# Reshaping an antibody Fv against a Haloarcula DUF7344 protein

The target is a DUF7344 domain-containing protein from Haloarcula.

Target sequence: MTDTTPTQEAIYGFEIFRHETRIRIVEELSSDDVPVDCATLADELPEEPSISTQSASSQEQALHHLHLPVLDKTDVITYDADALQITMFDPDRLATLIEVTQNLLQSLETGSRSDSPHNSR

Starting Fv, with its heavy chain (HC) and light chain (LC) each numbered sequentially: VH: EVQLVQSGAEVKKPGASVKVSCKASGYNFQLYNIHWVRQAPGQGLEWIGYIYTHNGATTYRRKFQGRVTMTADTSTSTVYMELSSLRSEDTAVYYCARPLSLVSLGQFAYWGQGTLVTVSS VL: DVQVTQSPSSLSASVGDRVTITCRSSQSLLNGQGINALSWYLHKPGKAPQLLIYEASKRLSGVPDRFSGSGSGTDFTLTISSLQPEDFATYYCQQSLGQHSTFGQGTKVEIK

In silico complex, binder last:
């Protein structure tokens, strides 16, 4: 659904992979279990030890207000905020963002100015 | 359960090519890259390269550049590694391996059973 | 390429012994995220390699707690606190910092 530049693609990948909760979300969604409720997904994720209470409700609020909207913007998922459901997960889109992000990170680690040849179809 | 099942042992003459298959199951094939590692008799483990399964992009160790070709068939969840211009020092057990996580740090948690390739004159 | 070198190349030990294997990298394996890109494997003839430790010190689920990894930057250690009969194998460290991975030459742990 997006017509974004390669730089914007890398920004989307970075947004996912710099936050452990978002990595956990996409790992949970990497199988065939959509549609899935936000509450169900929150129950599957560990809470931060510093957050008071063992409430899945506070993890659910973070998913609803922060993490799922970010993932929706990347087109890796479709989040229906009225139904509180993830209704689509796009593994091809996720795989592309993983590759773009890894290429950028490797360039930064090595200090090379690499336009990695891309033979994608 | 994540499983990688490789094709059977091969006996080849110098100058020939060999193509080893690695069929994956138990996970979303297109989300993880596949690495190849070999061990020659009396030698240690030697990394060969990897392939991004969603688009076929590859990275090879320099010593194999020009002799190795990796391909992926998403419809059968199978990766192939072809090594050409075989020499006696290419005699080894060849393994396919998958990273532990989506962020693909090269931590090979899942391995095929290995394929013995024997190159003899 | 980043090189990793193990020490010793081989050792003889008895069941119950404490075993220490070191791995030295030609450059720091601490990446930009503060993670050491260093893993340890166990390998027996006729079997696939088996991941034991990743990120220098994290034990893979199902690996016994007698296995531990430590170190950071360029110097890393695998320790087996009390060697068991199934632990006689060859052990490898592996760096995965950049595009190309490299294994150490291996350390063969043999029964004395």
């Amino acid at each position: 659904m997006t017509d974004t530049t390669p730089t914007q693609e890398a920004i989307y990948g970075f947004e996912i992979f710099r936050h452990e909760t978002r990595i956990r979300i996409v790992e949970e969604l990497s199988s065939d279990d959509v549609p899935v409720d936000c509450a169900t997904l929150a129950d599957e994720l560990p809470e931060e030890p510093s957050i008071s209470t063992q409430s899945a409700s506070s993890q659910e609020q973070a998913l609803h207000h922060l993490h799922l909207p970010v993932l929706d913007k990347t087109d890796v998922i479709t989040y229906d905020a009225d139904a509180l459901q993830i209704t689509m997960f796009d593994p091809d889109r996720l795989a592309t963002l993983i590759e773009v992000t890894q290429n950028l990170l490797q360039s930064l680690e090595t200090g090379s100015r690499s336009d990695s040849p891309h033979n994608s179809r | 359960e994540v499983q990688l099942v490789q094709s059977g042992a091969e006996v080849k003459k110098p100058g020939a090519s060999v193509k080893v298959s690695c069929k994956a199951s138990g996970y979303n094939f297109q989300l993880y890259n596949i690495h190849w590692v070999r061990q020659a008799p009396g030698q240690g483990l030697e990394w060969i390269g990897y392939i991004y399964t969603h688009n076929g992009a590859t990275t090879y160790r320099r010593k194999f550049q020009g002799r190795v070709t990796m391909t992926a068939d998403t419809s059968t969840s199978t990766v192939y590694m072809e090594l050409s211009s075989l020499r006696s020092e290419d005699t080894a057990v060849y393994y396919c391996a998958r990273p532990l996580s989506l962020v693909s740090l090269g931590q090979f948690a899942y391995w095929g059973q290995g394929t013995l390739v024997t190159v003899s004159s | 390429d980043v090189q990793v070198t193990q020490s010793p190349s081989s050792l003889s030990a008895s069941v119950g012994d404490r075993v220490t294997i070191t791995c030295r990298s030609s450059q720091s394996l601490l990446n930009g995220q503060g993670i050491n890109a260093l893993s340890w494997y166990l390998h027996k003839p006729g079997k696939a390699p088996q991941l034991l430790i990743y990120e220098a010190s994290k034990r893979l689920s199902g690996v016994p707690d007698r296995f531990s990894g430590s170190g950071s930057g360029t110097d890393f250690t695998l320790t087996i606190s009390s060697l068991q009969p199934e632990d006689f194998a060859t052990y490898y460290c592996q760096q995965s910092l950049g595009q190309h991975s490299t294994f150490g030459q291996g350390t063969k742990v043999e029964i004395k």

Every structure and outcome here is a computed prediction, and none has been checked in the lab.

## The heavy chain loops and the target helices

The first mutant is HC H54M. The original histidine, in CDR-H2, rests against target A95 and E99 and hydrogen bonds to E99. If methionine takes its place, binding is predicted to weaken sharply, and no reliable bound arrangement emerges. Methionine cannot donate a side-chain hydrogen bond, which probably matters beside an acidic residue. The starting design remains the running best.

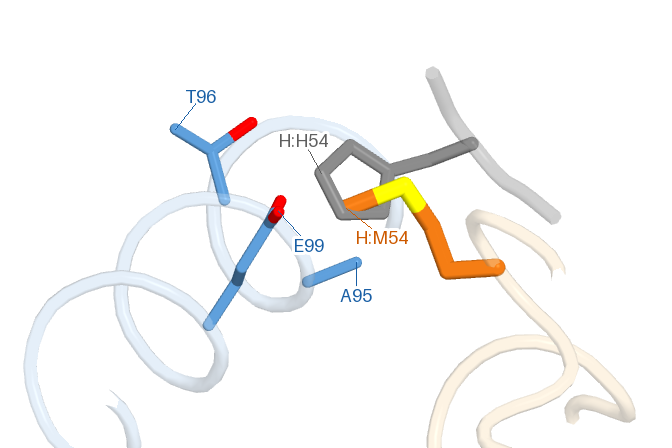
HC H54M beside target A95, T96 and E99, with the old side chain in gray, the new one in orange and target residues in blue. These views use one predicted model apiece and draw its polar contacts as dashes; only those that persist from model to model count as bonds in the text.

Next comes HC Q30V + HC L31T + HC S101T. In CDR-H1, the glutamine lies against target P91 and hydrogen bonds to D92, while the leucine touches target P91, L94 and A95. The CDR-H3 serine only grazes target E27. The thing to know about this combination is that it strengthens the predicted interaction, so it becomes the running best.

HC V30 keeps target P91 but gives up the hydrogen bond, HC T31 keeps target P91 and L94, and HC T101 stays peripheral. HC Y52 also gains contact with target Q102. Compact, branched side chains may seat CDR-H1 more comfortably, though no single substitution can take the credit.

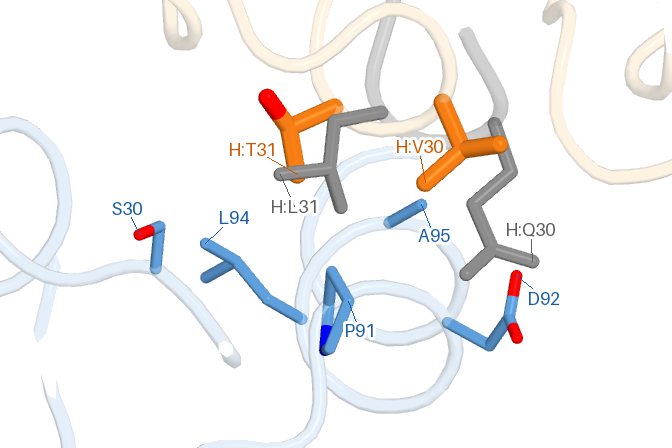
HC Q30V and HC L31T near target S30, P91, D92, L94 and A95.

HC V103A trims a CDR-H3 valine that nestles against target F17 and I23 while its backbone hydrogen bonds to target Q102. Against the target, this mutant is predicted to perform far worse than the running best, with no dependable placement. Alanine could still make the backbone bond, so lost hydrophobic packing is the likelier cause.

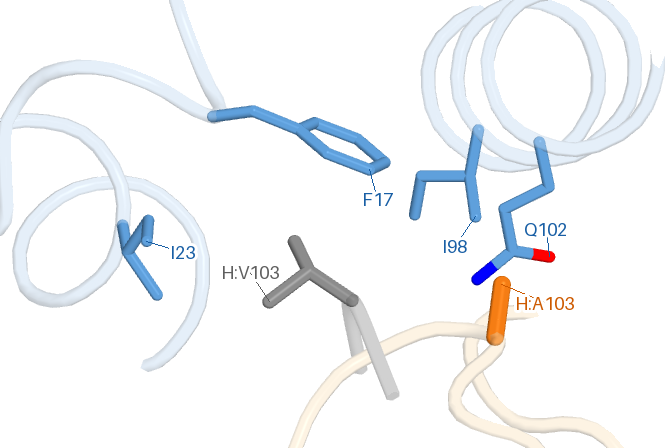
HC V103A overlaid on the earlier design's pose, with target F17, I23, I98 and Q102.

HC Y32S + HC Y52I + HC L102I alters every heavy chain CDR. HC Y32 brushes target E27, and HC Y52 lies along target E99 and Q102, hydrogen bonding to the latter. HC L102 sits against target V26, E27 and I98, with a backbone hydrogen bond to E27. Modeling suggests that this set greatly loosens binding compared with the running best. The complex is too uncertain to interpret, and either the loss of aromatic rings or the changed branching at HC 102 could be responsible.

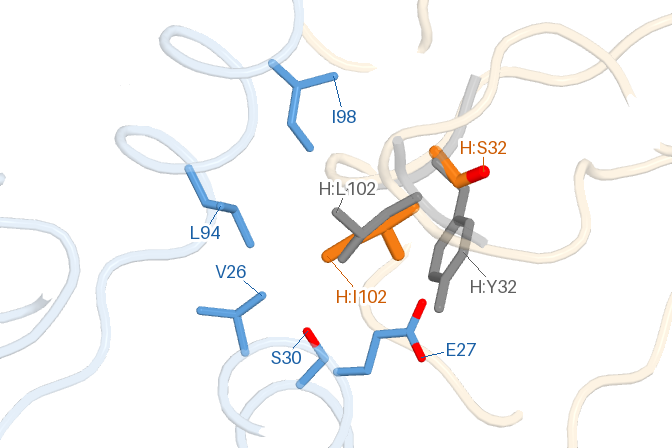
HC L102I and HC Y32S near target V26, E27, S30, L94 and I98.

HC Y52T changes only the CDR-H2 tyrosine that spans target E99 and Q102. With threonine there, the binder is expected to hold the target much less firmly, and its position becomes uncertain. Threonine retains a hydroxyl but probably lacks the reach and broad surface of the ring.

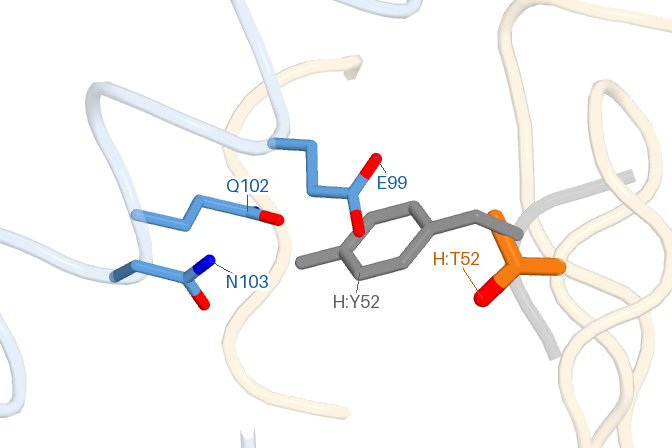
HC Y52T beside target E99, Q102 and N103.

HC L105N replaces a CDR-H3 leucine that leans on target Q102. If this substitution is introduced, predicted binding falls steeply, leaving no trustworthy complex to inspect. Glutamine has a polar tip but a nonpolar stem, and leucine plausibly covers that stem better than asparagine can.

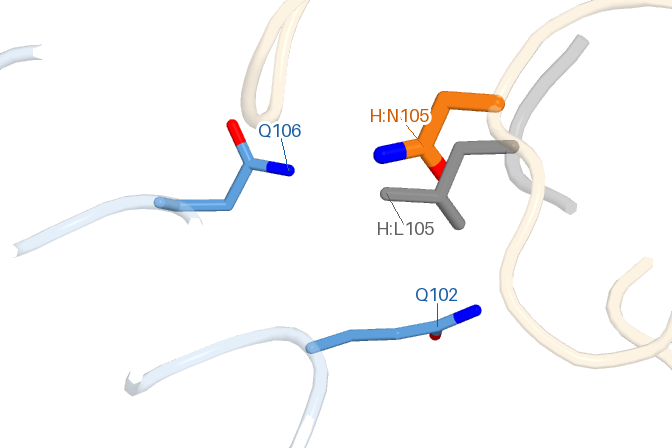
HC L105N superimposed on the earlier design's pose, with target Q102 and Q106.

HC L102T swaps out the leucine lodged among target V26, E27 and I98. The thing to know here is that the computed interaction becomes much weaker, with no clear binding geometry. A shorter, partly polar side chain likely leaves the hydrophobic surface of target V26 and I98 poorly covered.

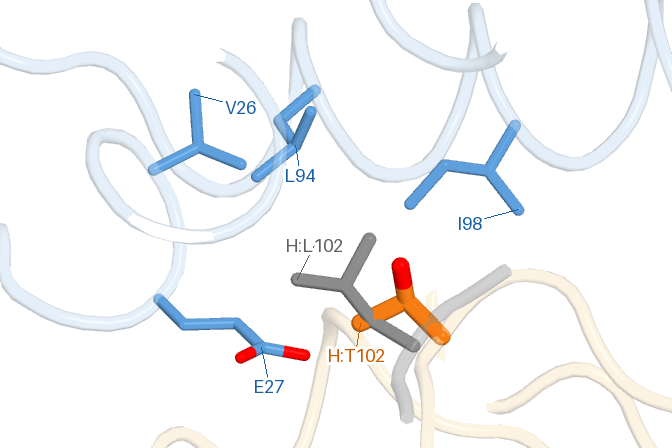
HC L102T placed on the earlier design's pose, with target V26, E27, L94 and I98.

HC N28S + HC A57F + HC L102G changes that same leucine along with residues at the rim. HC N28, in CDR-H1, skims target S30, F89 and P91, and HC A57, in CDR-H2, just reaches target E99. In the predictions, this mutant performs far worse than the running best and finds no convincing fit. Removing the leucine side chain is a reasonable suspect given HC L102T, although the other substitutions may contribute.

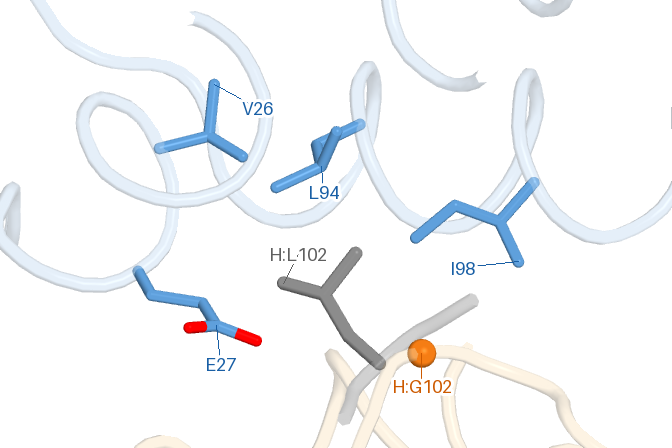
HC L102G overlaid on the earlier design's pose, near target V26, E27, L94 and I98.

## The light chain loops and their heavy chain neighbors

HC T31S + HC Y52F + LC G98K involves both chains. The threonine contacts target P91 and L94, the tyrosine meets target E99 and hydrogen bonds to Q102, and the CDR-L3 glycine lightly touches target Q106. Modeling suggests much looser binding than in the running best, without a reliable structure. The lost methyl group, the lost hydroxyl and a long charged side chain replacing glycine are all possible causes, and this mutant cannot separate them.

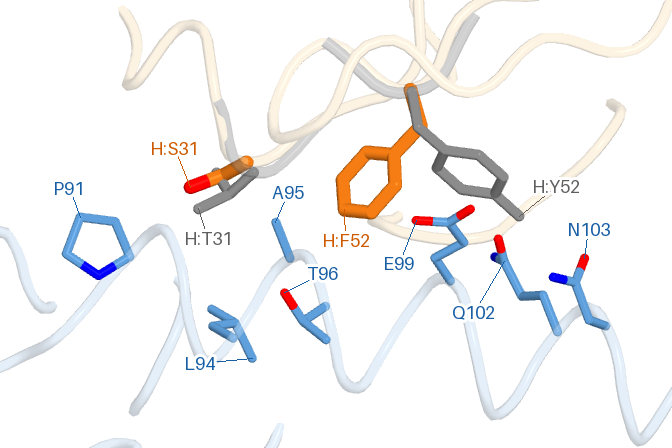
HC T31S and HC Y52F on the earlier design's pose, with target residues including P91, L94, E99 and Q102.

LC G32V adds a side chain in CDR-L1, where glycine offers only a backbone hydrogen bond to target E109. With this substitution, the binder is predicted to hold the target more firmly, and the valine joins the running best.

The backbone bond survives, and the new side chain settles against target L108 and E109. Elsewhere, HC N28 makes fuller contact with target P91. The gain probably comes from burying more nonpolar surface while preserving an existing polar contact.

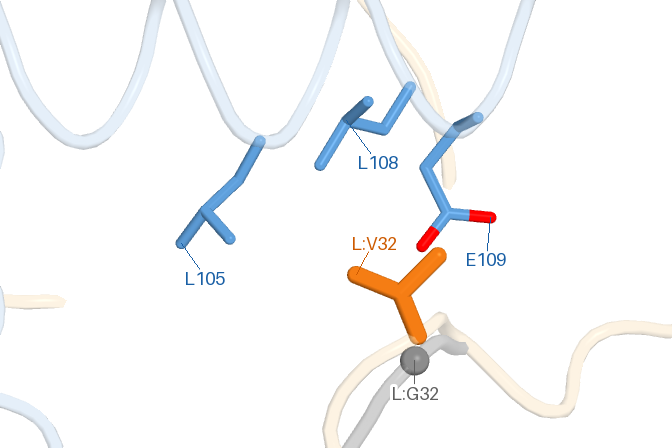
LC G32V beside target L105, L108 and E109.

Next door, LC N31G removes an asparagine side chain at a position that only skims target E109. This mutant is predicted to perform on par with the running best and is not carried forward. Glycine remains just as peripheral, suggesting that the asparagine contributes little. Target Q106 gains a hydrogen bond from HC Y50 and packing from HC L105, but these bring no evident net benefit.

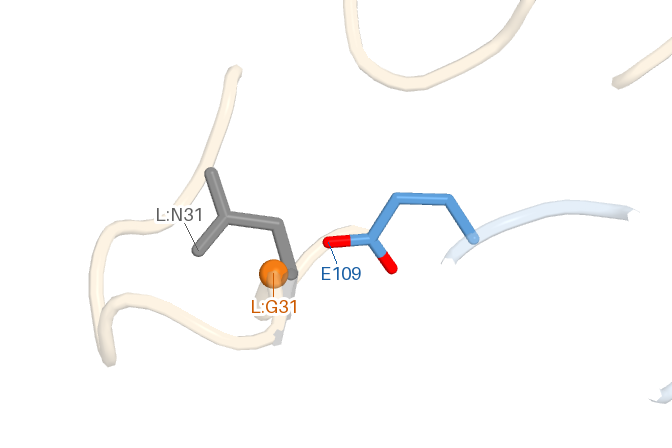
LC N31G next to target E109.

## Around the target's acidic side chains

HC V30I + HC N55S + LC Q99E spans CDR-H1, CDR-H2 and CDR-L3. The valine rests on target P91. The asparagine hydrogen bonds to target E99 and has a backbone hydrogen bond with target R121, while the glutamine lies against target Q106. The thing to know about this set is that it strengthens the modeled interaction, and all of it passes into the running best.

HC I30 reaches target D92 as well as P91. HC S55 keeps the bond to target E99 but not R121, and LC E99 barely meets target Q106. HC H54 shifts its hydrogen bond from target E99 to D92, packing there and leaving T96, while HC N28 eases off target P91. A better fit around target D92 may explain the gain, but the individual contributions are unresolved.

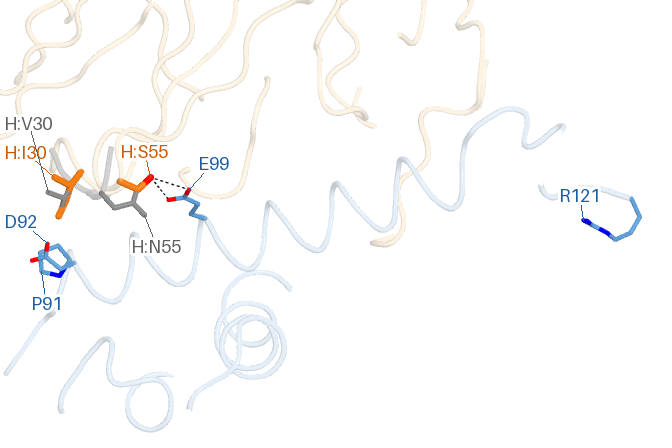
HC V30I and HC N55S with target P91, D92, E99 and R121.

HC Y32L replaces the CDR-H1 tyrosine that brushes target E27. Against the target, this mutant is computed to perform worse than the running best, so tyrosine stays. Leucine makes no consistent target contact, HC T31 loses its packing on target P91, and HC L102 loses its backbone bond to target E27. The ring therefore seems to brace neighboring loop residues, a role also compatible with the earlier mutant containing HC Y32S.

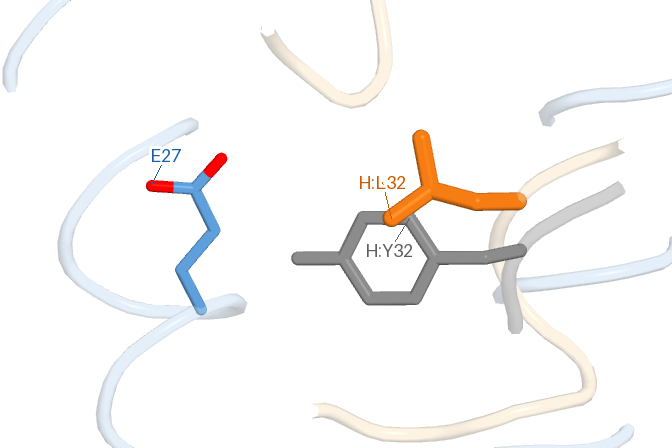
HC Y32L near target E27.

HC L100K puts a positive charge in CDR-H3, where leucine makes only glancing contact with target E27. The modeled complex suggests essentially unchanged binding, and the running best is retained. Lysine also just grazes target E27. An opposite charge nearby apparently offers little unless the side chains actually pair.

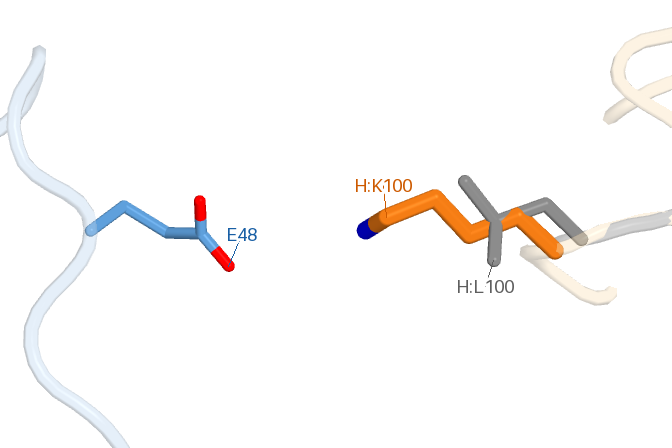
HC L100K shown with target E48.

## The interface as a whole

The best design overall carries HC Q30I + HC L31T + HC N55S + HC S101T + LC G32V + LC Q99E relative to the start. It is predicted to bind far better than the starting Fv, and its interface is modeled with confidence.

Its sequence: VH: EVQLVQSGAEVKKPGASVKVSCKASGYNFITYNIHWVRQAPGQGLEWIGYIYTHSGATTYRRKFQGRVTMTADTSTSTVYMELSSLRSEDTAVYYCARPLTLVSLGQFAYWGQGTLVTVSS VL: DVQVTQSPSSLSASVGDRVTITCRSSQSLLNVQGINALSWYLHKPGKAPQLLIYEASKRLSGVPDRFSGSGSGTDFTLTISSLQPEDFATYYCQQSLGEHSTFGQGTKVEIK

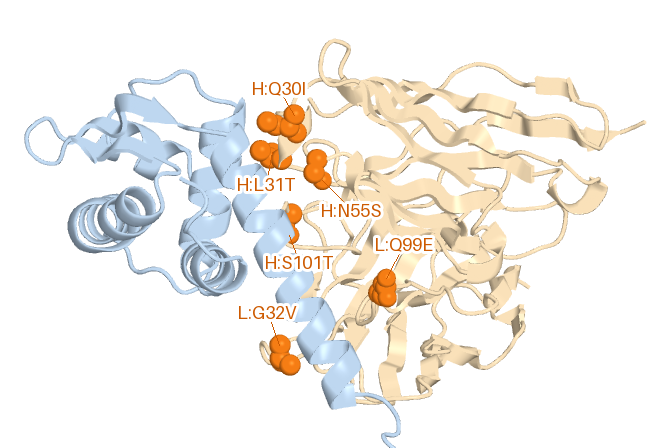
The whole final complex, with the target in pale blue, the binder in pale orange and side chains that differ from the start as orange spheres.

For this target, the predictions favor a hydrophobic CDR-H3: leucine at HC 102 against target V26 and I98, valine at HC 103 against target F17 and I23, and leucine at HC 105 across target Q102 and Q106. In CDR-H2, they favor tyrosine at HC 52 along target E99 and Q102, with hydrogen bond donors such as HC H54 and HC S55 facing target D92 and E99.

Around that core, branched side chains at HC 30 and HC 31 appear to suit the surface near target P91, though that evidence comes from combined substitutions. Valine at LC 32 adds packing on target L108 and E109, and tyrosine at HC 32 seems worth keeping for support. LC 31 and HC 100 tolerate the replacements tried without benefit. The changes to avoid, according to the predictions, are shrinking the CDR-H3 anchors or making them polar, removing the rings at HC 32 and HC 52, and trading the histidine at HC 54 for a nonpolar side chain.